The binder covered a surface of asymmetrical bis(5'-nucleosyl)-tetraphosphatase where hydrophobic side chains from the target's helices lay beside a more polar rim of strands and loops. The binder was a minibinder of 64 residues that met this surface with two helices. All structures and outcomes described here were computed, and none was checked by experiment.

Target sequence: MDKSCGVVLFNSGKVLLLRHSSISSRGGGHWDFPKGHIDDGETEIQTALRELVEETGIEQVKVVDGFRDTIIYTFSGGQEQIGKEVVFFLATTKESKVTLSHEHIDYSWLDFDSAFSRLTYDNARQVLRNAIEFYVNV

Starting binder sequence: LQEIEDTKAILKAMMRVHDRVEAEAPGLLESPEMKAVNKAFSDSVGLLVALYYLRDDMERAGGQ

Predicted structure:
Amino acid sequence: MDKSCGVVLFNSGKVLLLRHSSISSRGGGHWDFPKGHIDDGETEIQTALRELVEETGIEQVKVVDGFRDTIIYTFSGGQEQIGKEVVFFLATTKESKVTLSHEHIDYSWLDFDSAFSRLTYDNARQVLRNAIEFYVNV
Amino acid sequence: LQEIEDTKAILKAMMRVHDRVEAEAPGLLESPEMKAVNKAFSDSVGLLVALYYLRDDMERAGGQ
């Protein structure tokens, strides 16, 4: 099982999306939340926060207790299915400055309507929907 | 803070407006009026975020 962890990050009424540099994705670079692969010995939240810092430079966040959402899918590696799991947490920050890593070519703080449109994948849109509903209801 | 609960209630009401439009008149989801409602929703989530931070600051400053 390949595993990554990421953060749905709110600043005021906006959410942070990053654009990957890879041309191999649909549309020549996809928009998604900050995320990355879990390292040996890390918890899911440690991974999510480390990857956020590495990809954006944002260090000061407040994690919203109780939100954990998972995207699970498979892809074929020849004759075998290879599972992928991405776990998302929800956090807020007062920081707005983003310093991108070389893996990303753009970023944007977007209001939610714009973020739904900008996200490349439907499963990420569902994660955003779940995060907003959680935040409003808890 | 009661103001946090009031803000949540307004956000939930805005979500109900969206759901009603989607169910009864989905062509209006792209109307200028619905876009204004959606923008106000995002701003109001921003208010909720700010109120949580303010509550924490008040607890730290007042020892309450």
């Amino acid at each position: 099982m390949d595993k990554s962890c990421g953060v749905v990050l709110f600043n005021s009424g906006k959410v942070l999306l990053l654009r990957h540099s890879s041309i191999s994705s649909r549309g020549g670079g996809h928009w998604d939340f900050p995320k990355g692969h879990i390292d040996d010995g890390e918890t899911e939240i440690q991974t999510a926060l480390r990857e956020l810092v590495e990809e954006t430079g944002i260090e000061q966040v407040k994690v919203v207790d109780g939100f954990r959402d998972t995207i699970i899918y498979t892809f074929s590696g020849g004759q075998e299915q290879i599972g992928k799991e991405v776990v998302f947490f929800l956090a807020t920050t007062k920081e707005s400055k983003v310093t991108l890593s070389h893996e990303h070519i753009d970023y944007s703080w977007l209001d939610f309507d714009s973020a739904f449109s900008r996200l490349t994948y439907d499963n990420a849109r569902q994660v955003l929907r779940n995060a907003i509903e959680f935040y409003v209801n808890v | 803070l009661q103001e946090i609960e009031d803000t949540k209630a307004i956000l939930k009401a805005m979500m109900r407006v969206h759901d009603r439009v989607e169910a009864e008149a989905p062509g209006l989801l792209e109307s200028p009026e619905m876009k204004a409602v959606n923008k106000a929703f995002s701003d109001s989530v921003g208010l909720l975020v700010a109120l949580y931070y303010l509550r924490d600051d008040m607890e730290r400053a007042g020892g309450q």

Helix 2 of the binder made most of the contacts. Its F41, V45, L48 and Y52 covered the patch formed by target F112, I132 and Y135. At one end, binder N38 and S42 met target D111 to D113; at the other, binder V49, Y53 and D56 reached the rim around target K62 and T92 to K94. From helix 1, K8, L11, K12 and M15 lay against the end of the target chain, between E133 and V138. Each candidate was built on the best design so far, called the template, and compared with it.

The first candidate carried Y53D in helix 2 and was predicted to bind more weakly. The tyrosine had rested against target K62, T92 and K94, with hydrogen bonds to T92 and the backbone of T93. Aspartate kept only the packing against T92, and contacts elsewhere were both gained and lost. A negative charge might seem suited to the nearby lysines, but the side chain was probably too short to span this rim.

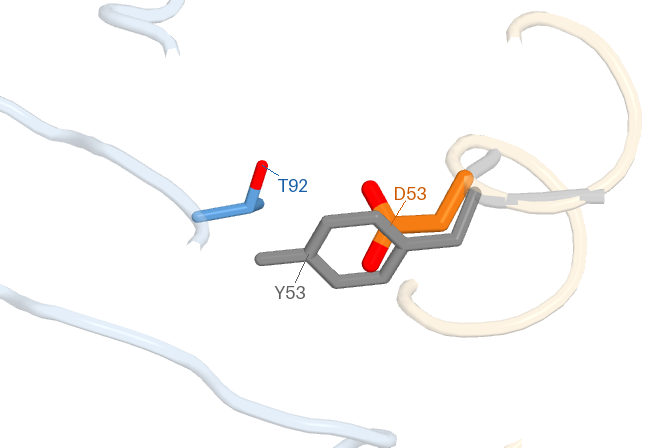
Y53D beside target T92, with the old binder laid onto the new pose, the old side chain in gray, the new one in orange and the target residue in blue. Here and below, any dashes link polar atoms that lie close in one sampled model; the text goes by what most predictions agree on, which may be fewer bonds.

Y53R, at the same position, gave a large predicted loss. This candidate could not be placed reliably on the target, so its contacts were unknown. Arginine has ample reach, but it lacks the aromatic ring and may have been repelled by target K62 and K94.

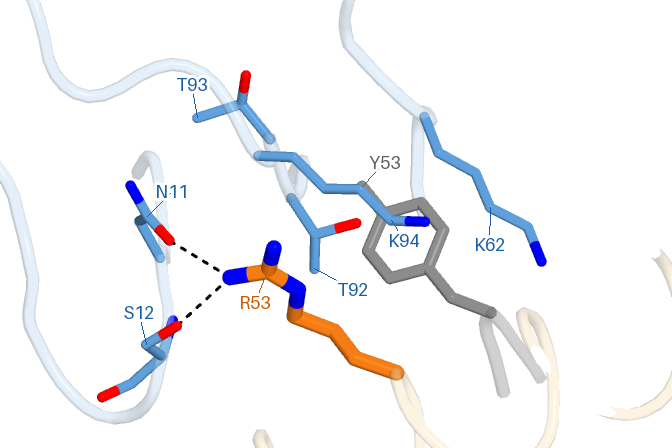
Y53R with target N11, S12, K62, T92, T93 and K94.

With K39R and L48H together in helix 2, the design was expected to be a much weaker binder. K39 had only grazed target D111, whereas L48 had leaned on target Y135. No dependable complex emerged. Putting a polar histidine against the hydrophobic patch seemed the likelier cause, although neither substitution was tried alone.

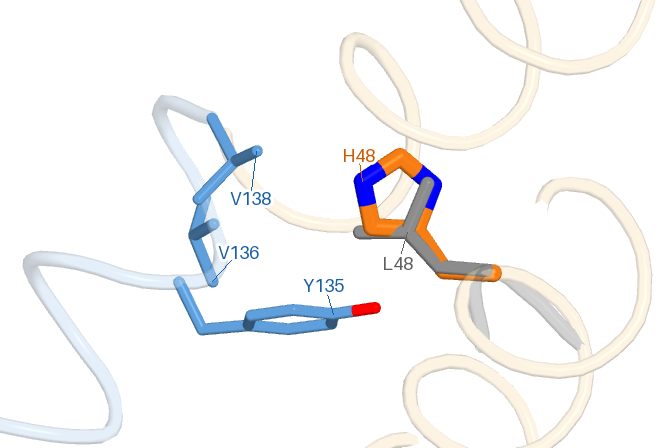
L48H near target Y135, V136 and V138.

E24N, in helix 1, left predicted binding about the same. Neither glutamate nor asparagine made a lasting contact with the target, which was probably why removing the charge mattered little. The template kept E24.

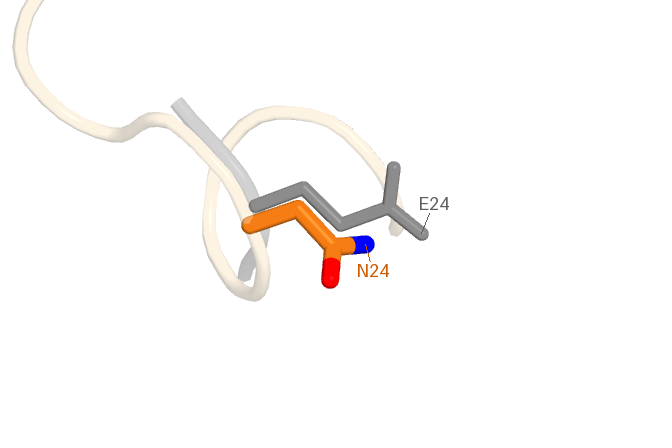
E24N, with no target residue close enough to be drawn.

The next candidate combined N38K and G46A and was predicted to bind far more weakly. In the template's helix 2, N38 touched target D113 and G46 skimmed the target loop at S12 and G13. The candidate's position was uncertain. Lysine could in principle pair with D113, while even an added methyl group might crowd the loop, but the two effects could not be separated.

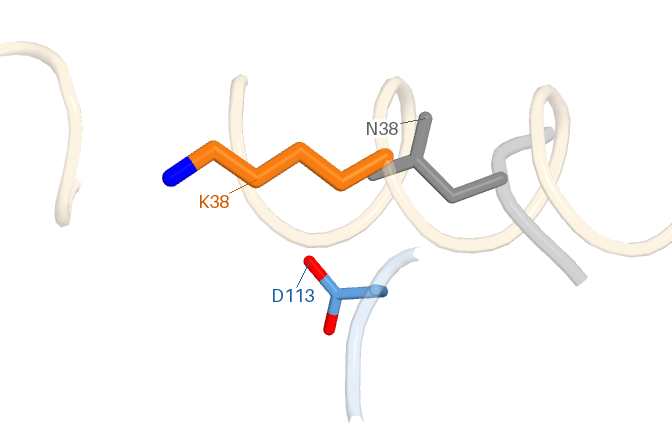
N38K beside target D113.

D56L and D57P, late in helix 2, brought a large predicted loss. D56 had formed a salt bridge with target K62, and D57 had just brushed target K94. There was no trustworthy arrangement to inspect. Leucine cannot make a salt bridge and proline tends to break helices, so either substitution could have done the damage.

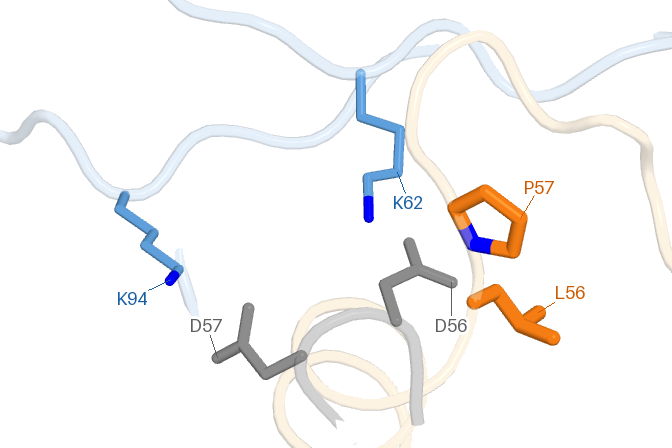
D56L and D57P laid onto the earlier design's pose, with target K62 and K94.

K12R in helix 1 made no appreciable difference to predicted affinity. Lysine had lain against target V136 and N137. Arginine stayed against N137 and formed a hydrogen bond to the V136 backbone, while binder K8 picked up packing on V136. An exposed hydrogen bond may only replace one made with water, which could explain the lack of benefit. The substitution was not kept.

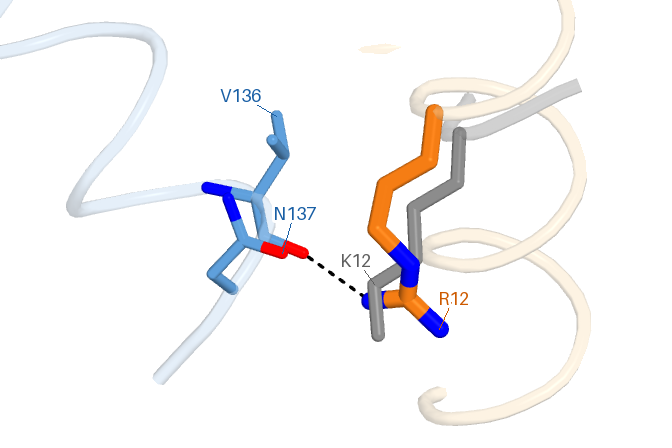
K12R with target V136 and N137.

The candidate carrying D57Q alone was expected to be a far weaker binder, and its placement on the target was unresolved. The aspartate's marginal contact with target K94 did not explain so large an effect. Longer-range attraction to the lysines on this rim was one possibility.

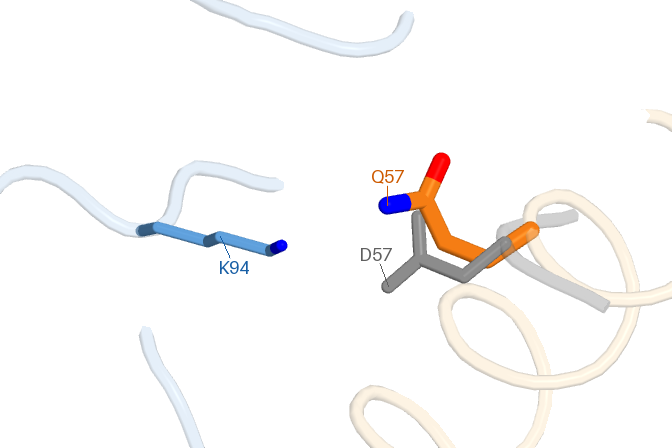
D57Q laid onto the earlier design's pose, beside target K94.

N38P produced a predicted loss. Proline touched target D113 just as asparagine had, so the contacts offered no explanation. The cost more plausibly lay within helix 2, because proline lacks the backbone hydrogen that a helix uses to hold its turns together.

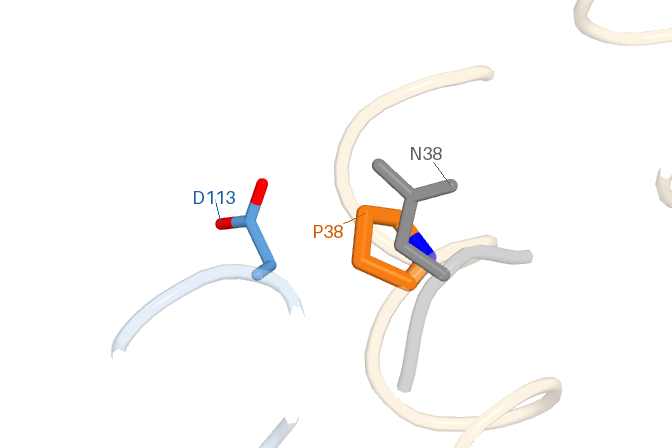
N38P next to target D113.

Pairing S42T with D56L gave a candidate predicted to bind much more weakly. S42 had sat against target D111 and formed a hydrogen bond to the backbone of target F112. The new contacts could not be established. Threonine's branch might have fitted poorly there, but D56L also removed the charge that paired with target K62, and both candidates containing it had fared badly.

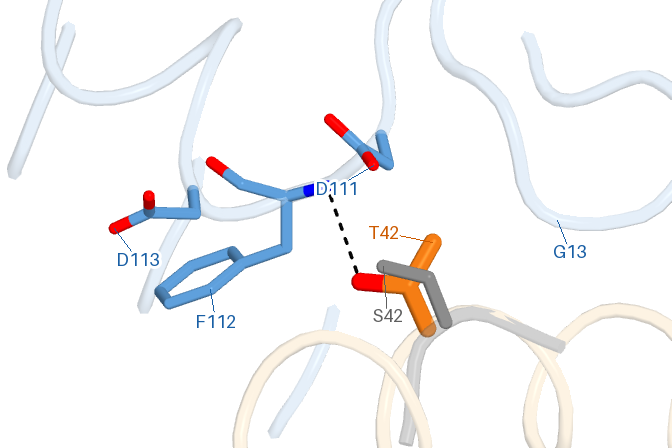
S42T among target G13, D111, F112 and D113.

For N38R with D56A, the result was a large predicted loss. These positions had contacted target D113 and K62, respectively, and no convincing binding mode was found after the change. Every candidate lacking D56 had now suffered, suggesting that its salt bridge mattered, though each had also carried a second substitution.

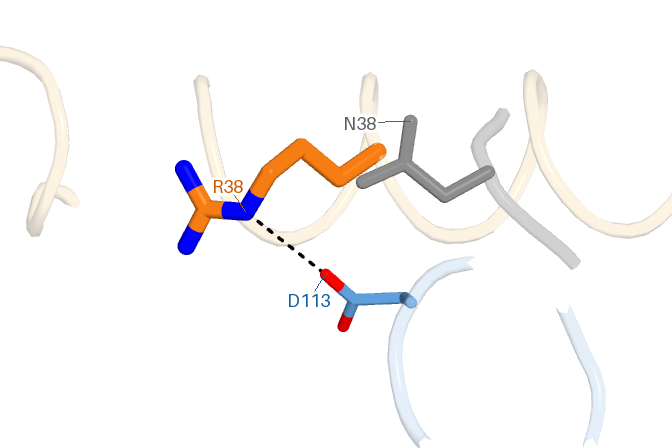
N38R beside target D113.

S42N was expected to make a weaker binder. Asparagine preserved the contact with target D111 and the hydrogen bond to the F112 backbone, and added packing on F112. Binder N38 also gained a hydrogen bond to target D113, and binder V45 reached target G13. These additions did not account for the loss; perhaps the larger side chain fitted this close approach only with strain.

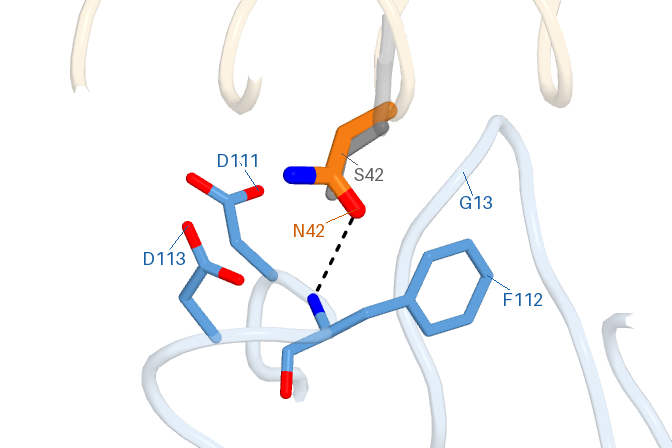
S42N with target G13, D111, F112 and D113.

V37F in helix 2 yielded a predicted gain, and this candidate became the template. Neither valine nor phenylalanine touched the target consistently. Elsewhere, however, binder K8 gained packing on target N137, and binder Y52 gained a hydrogen bond to the backbone of target V138. The benefit was presumably indirect, with the larger side chain perhaps adjusting how the binder's helices sat together.

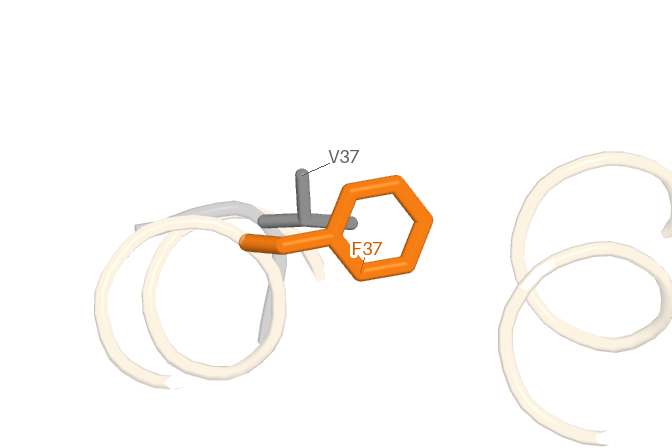
V37F, with no target residue near enough to be shown.

On that template, V45E was predicted to bind far more weakly. Valine had nestled against target F112 and Y135, in the middle of the hydrophobic patch. The glutamate candidate had no well-defined position on the target, probably because burying a charge against those rings would strip away its water without supplying a partner.

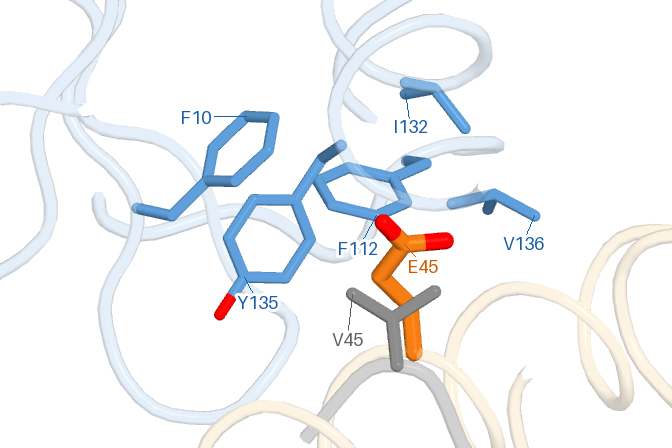
V45E with target F10, F112, I132, Y135 and V136.

A candidate with N38R and V49Q was expected to be a stronger binder, and both substitutions were carried forward. R38 retained the packing on target D113 and added a salt bridge to it. V49 had touched target S12, T92 and Y135; Q49 lay against N11 and T92 and formed hydrogen bonds to the backbones of S12 and T93. Binder K8 lost its contact with target N137.

Both new side chains appeared to suit their surroundings, one complementing a charge and the other offering an amide to exposed backbone, so neither could take sole credit. The result also showed that R38 could be accommodated, strengthening the suspicion that D56A had caused the earlier loss.

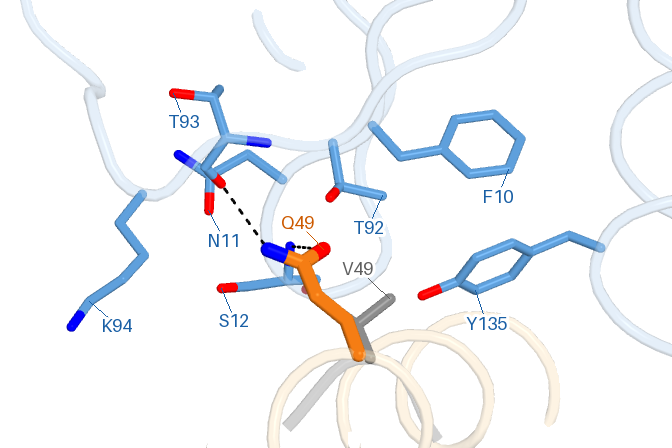
V49Q among target F10, N11, S12, T92, T93, K94 and Y135.

Predicted binding was essentially unchanged by K8T in helix 1. Lysine had made a hydrogen bond to the backbone of target V138, whereas threonine scarcely reached target V136. That bond at the edge of the interface apparently contributed little. The template retained K8.

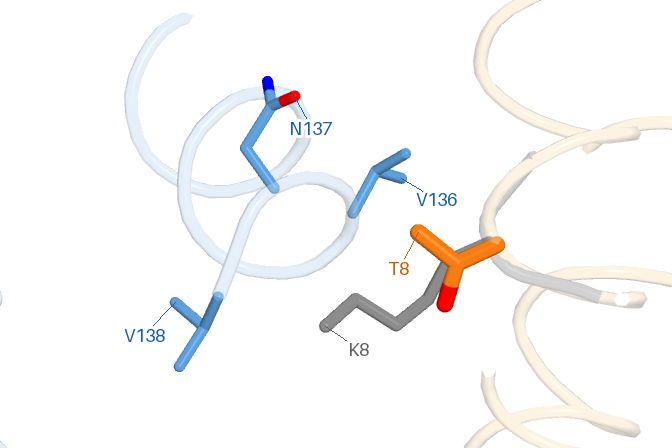
K8T near target V136, N137 and V138.

Y52R in helix 2 was predicted to bind much more tightly and was adopted. In the template, the tyrosine's steady contact was its packing on target Y135. Arginine kept that packing and made hydrogen bonds to the backbones of target Y135 and V138. Its long stem could plausibly cover the ring while its positive tip engaged the carbonyl groups exposed where the target's last helix ended.

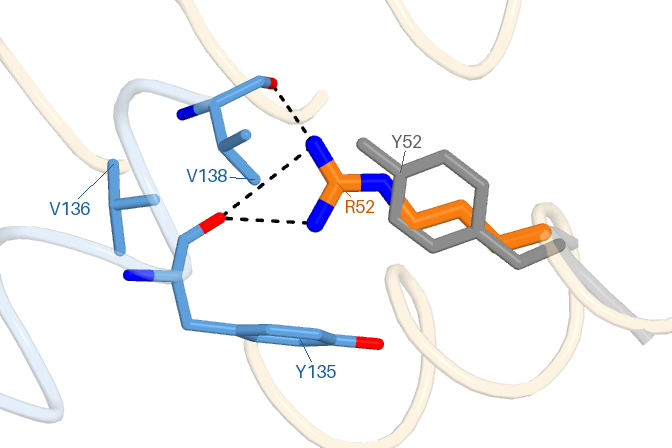
Y52R with target Y135, V136 and V138.

The best design overall thus carried V37F, N38R, V49Q and Y52R. It was expected to be a far stronger binder than the starting design, and its interface was modelled with confidence.

Final binder sequence: LQEIEDTKAILKAMMRVHDRVEAEAPGLLESPEMKAFRKAFSDSVGLLQALRYLRDDMERAGGQ

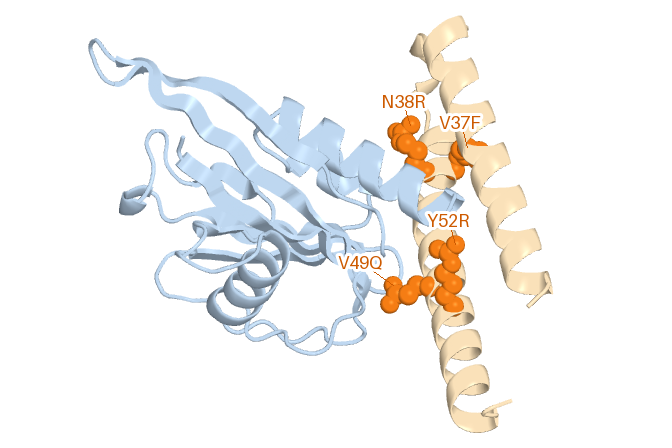
The whole final complex, with the target in pale blue, the binder in pale orange and the side chains of V37F, N38R, V49Q and Y52R as orange spheres.

Taken together, the predictions favored a hydrophobic center surrounded by well-matched polar groups. Binder F41, V45 and L48 covered target F112, I132 and Y135, supported by binder L11 and M15 on target V136. Around them, the preferred side chains were arginine at 52 for the backbone at the target's end, tyrosine at 53 for the rim around target T92, and a small serine at 42 for the target F112 backbone. Arginine at 38, facing target D113, and glutamine at 49, bridging target S12 and T93, were favored as a pair. Phenylalanine at 37 helped without steady contact, while positions 8, 12 and 24 were indifferent to the substitutions tried.

The predictions also favored keeping aspartate at binder position 57 and, less certainly, at 56, near target K94 and K62. They argued against a charge in place of V45 or Y53, a bulkier residue at 42, and proline within helix 2. Histidine at 48 and alanine at 46 were also suspect, though only on the evidence of paired substitutions.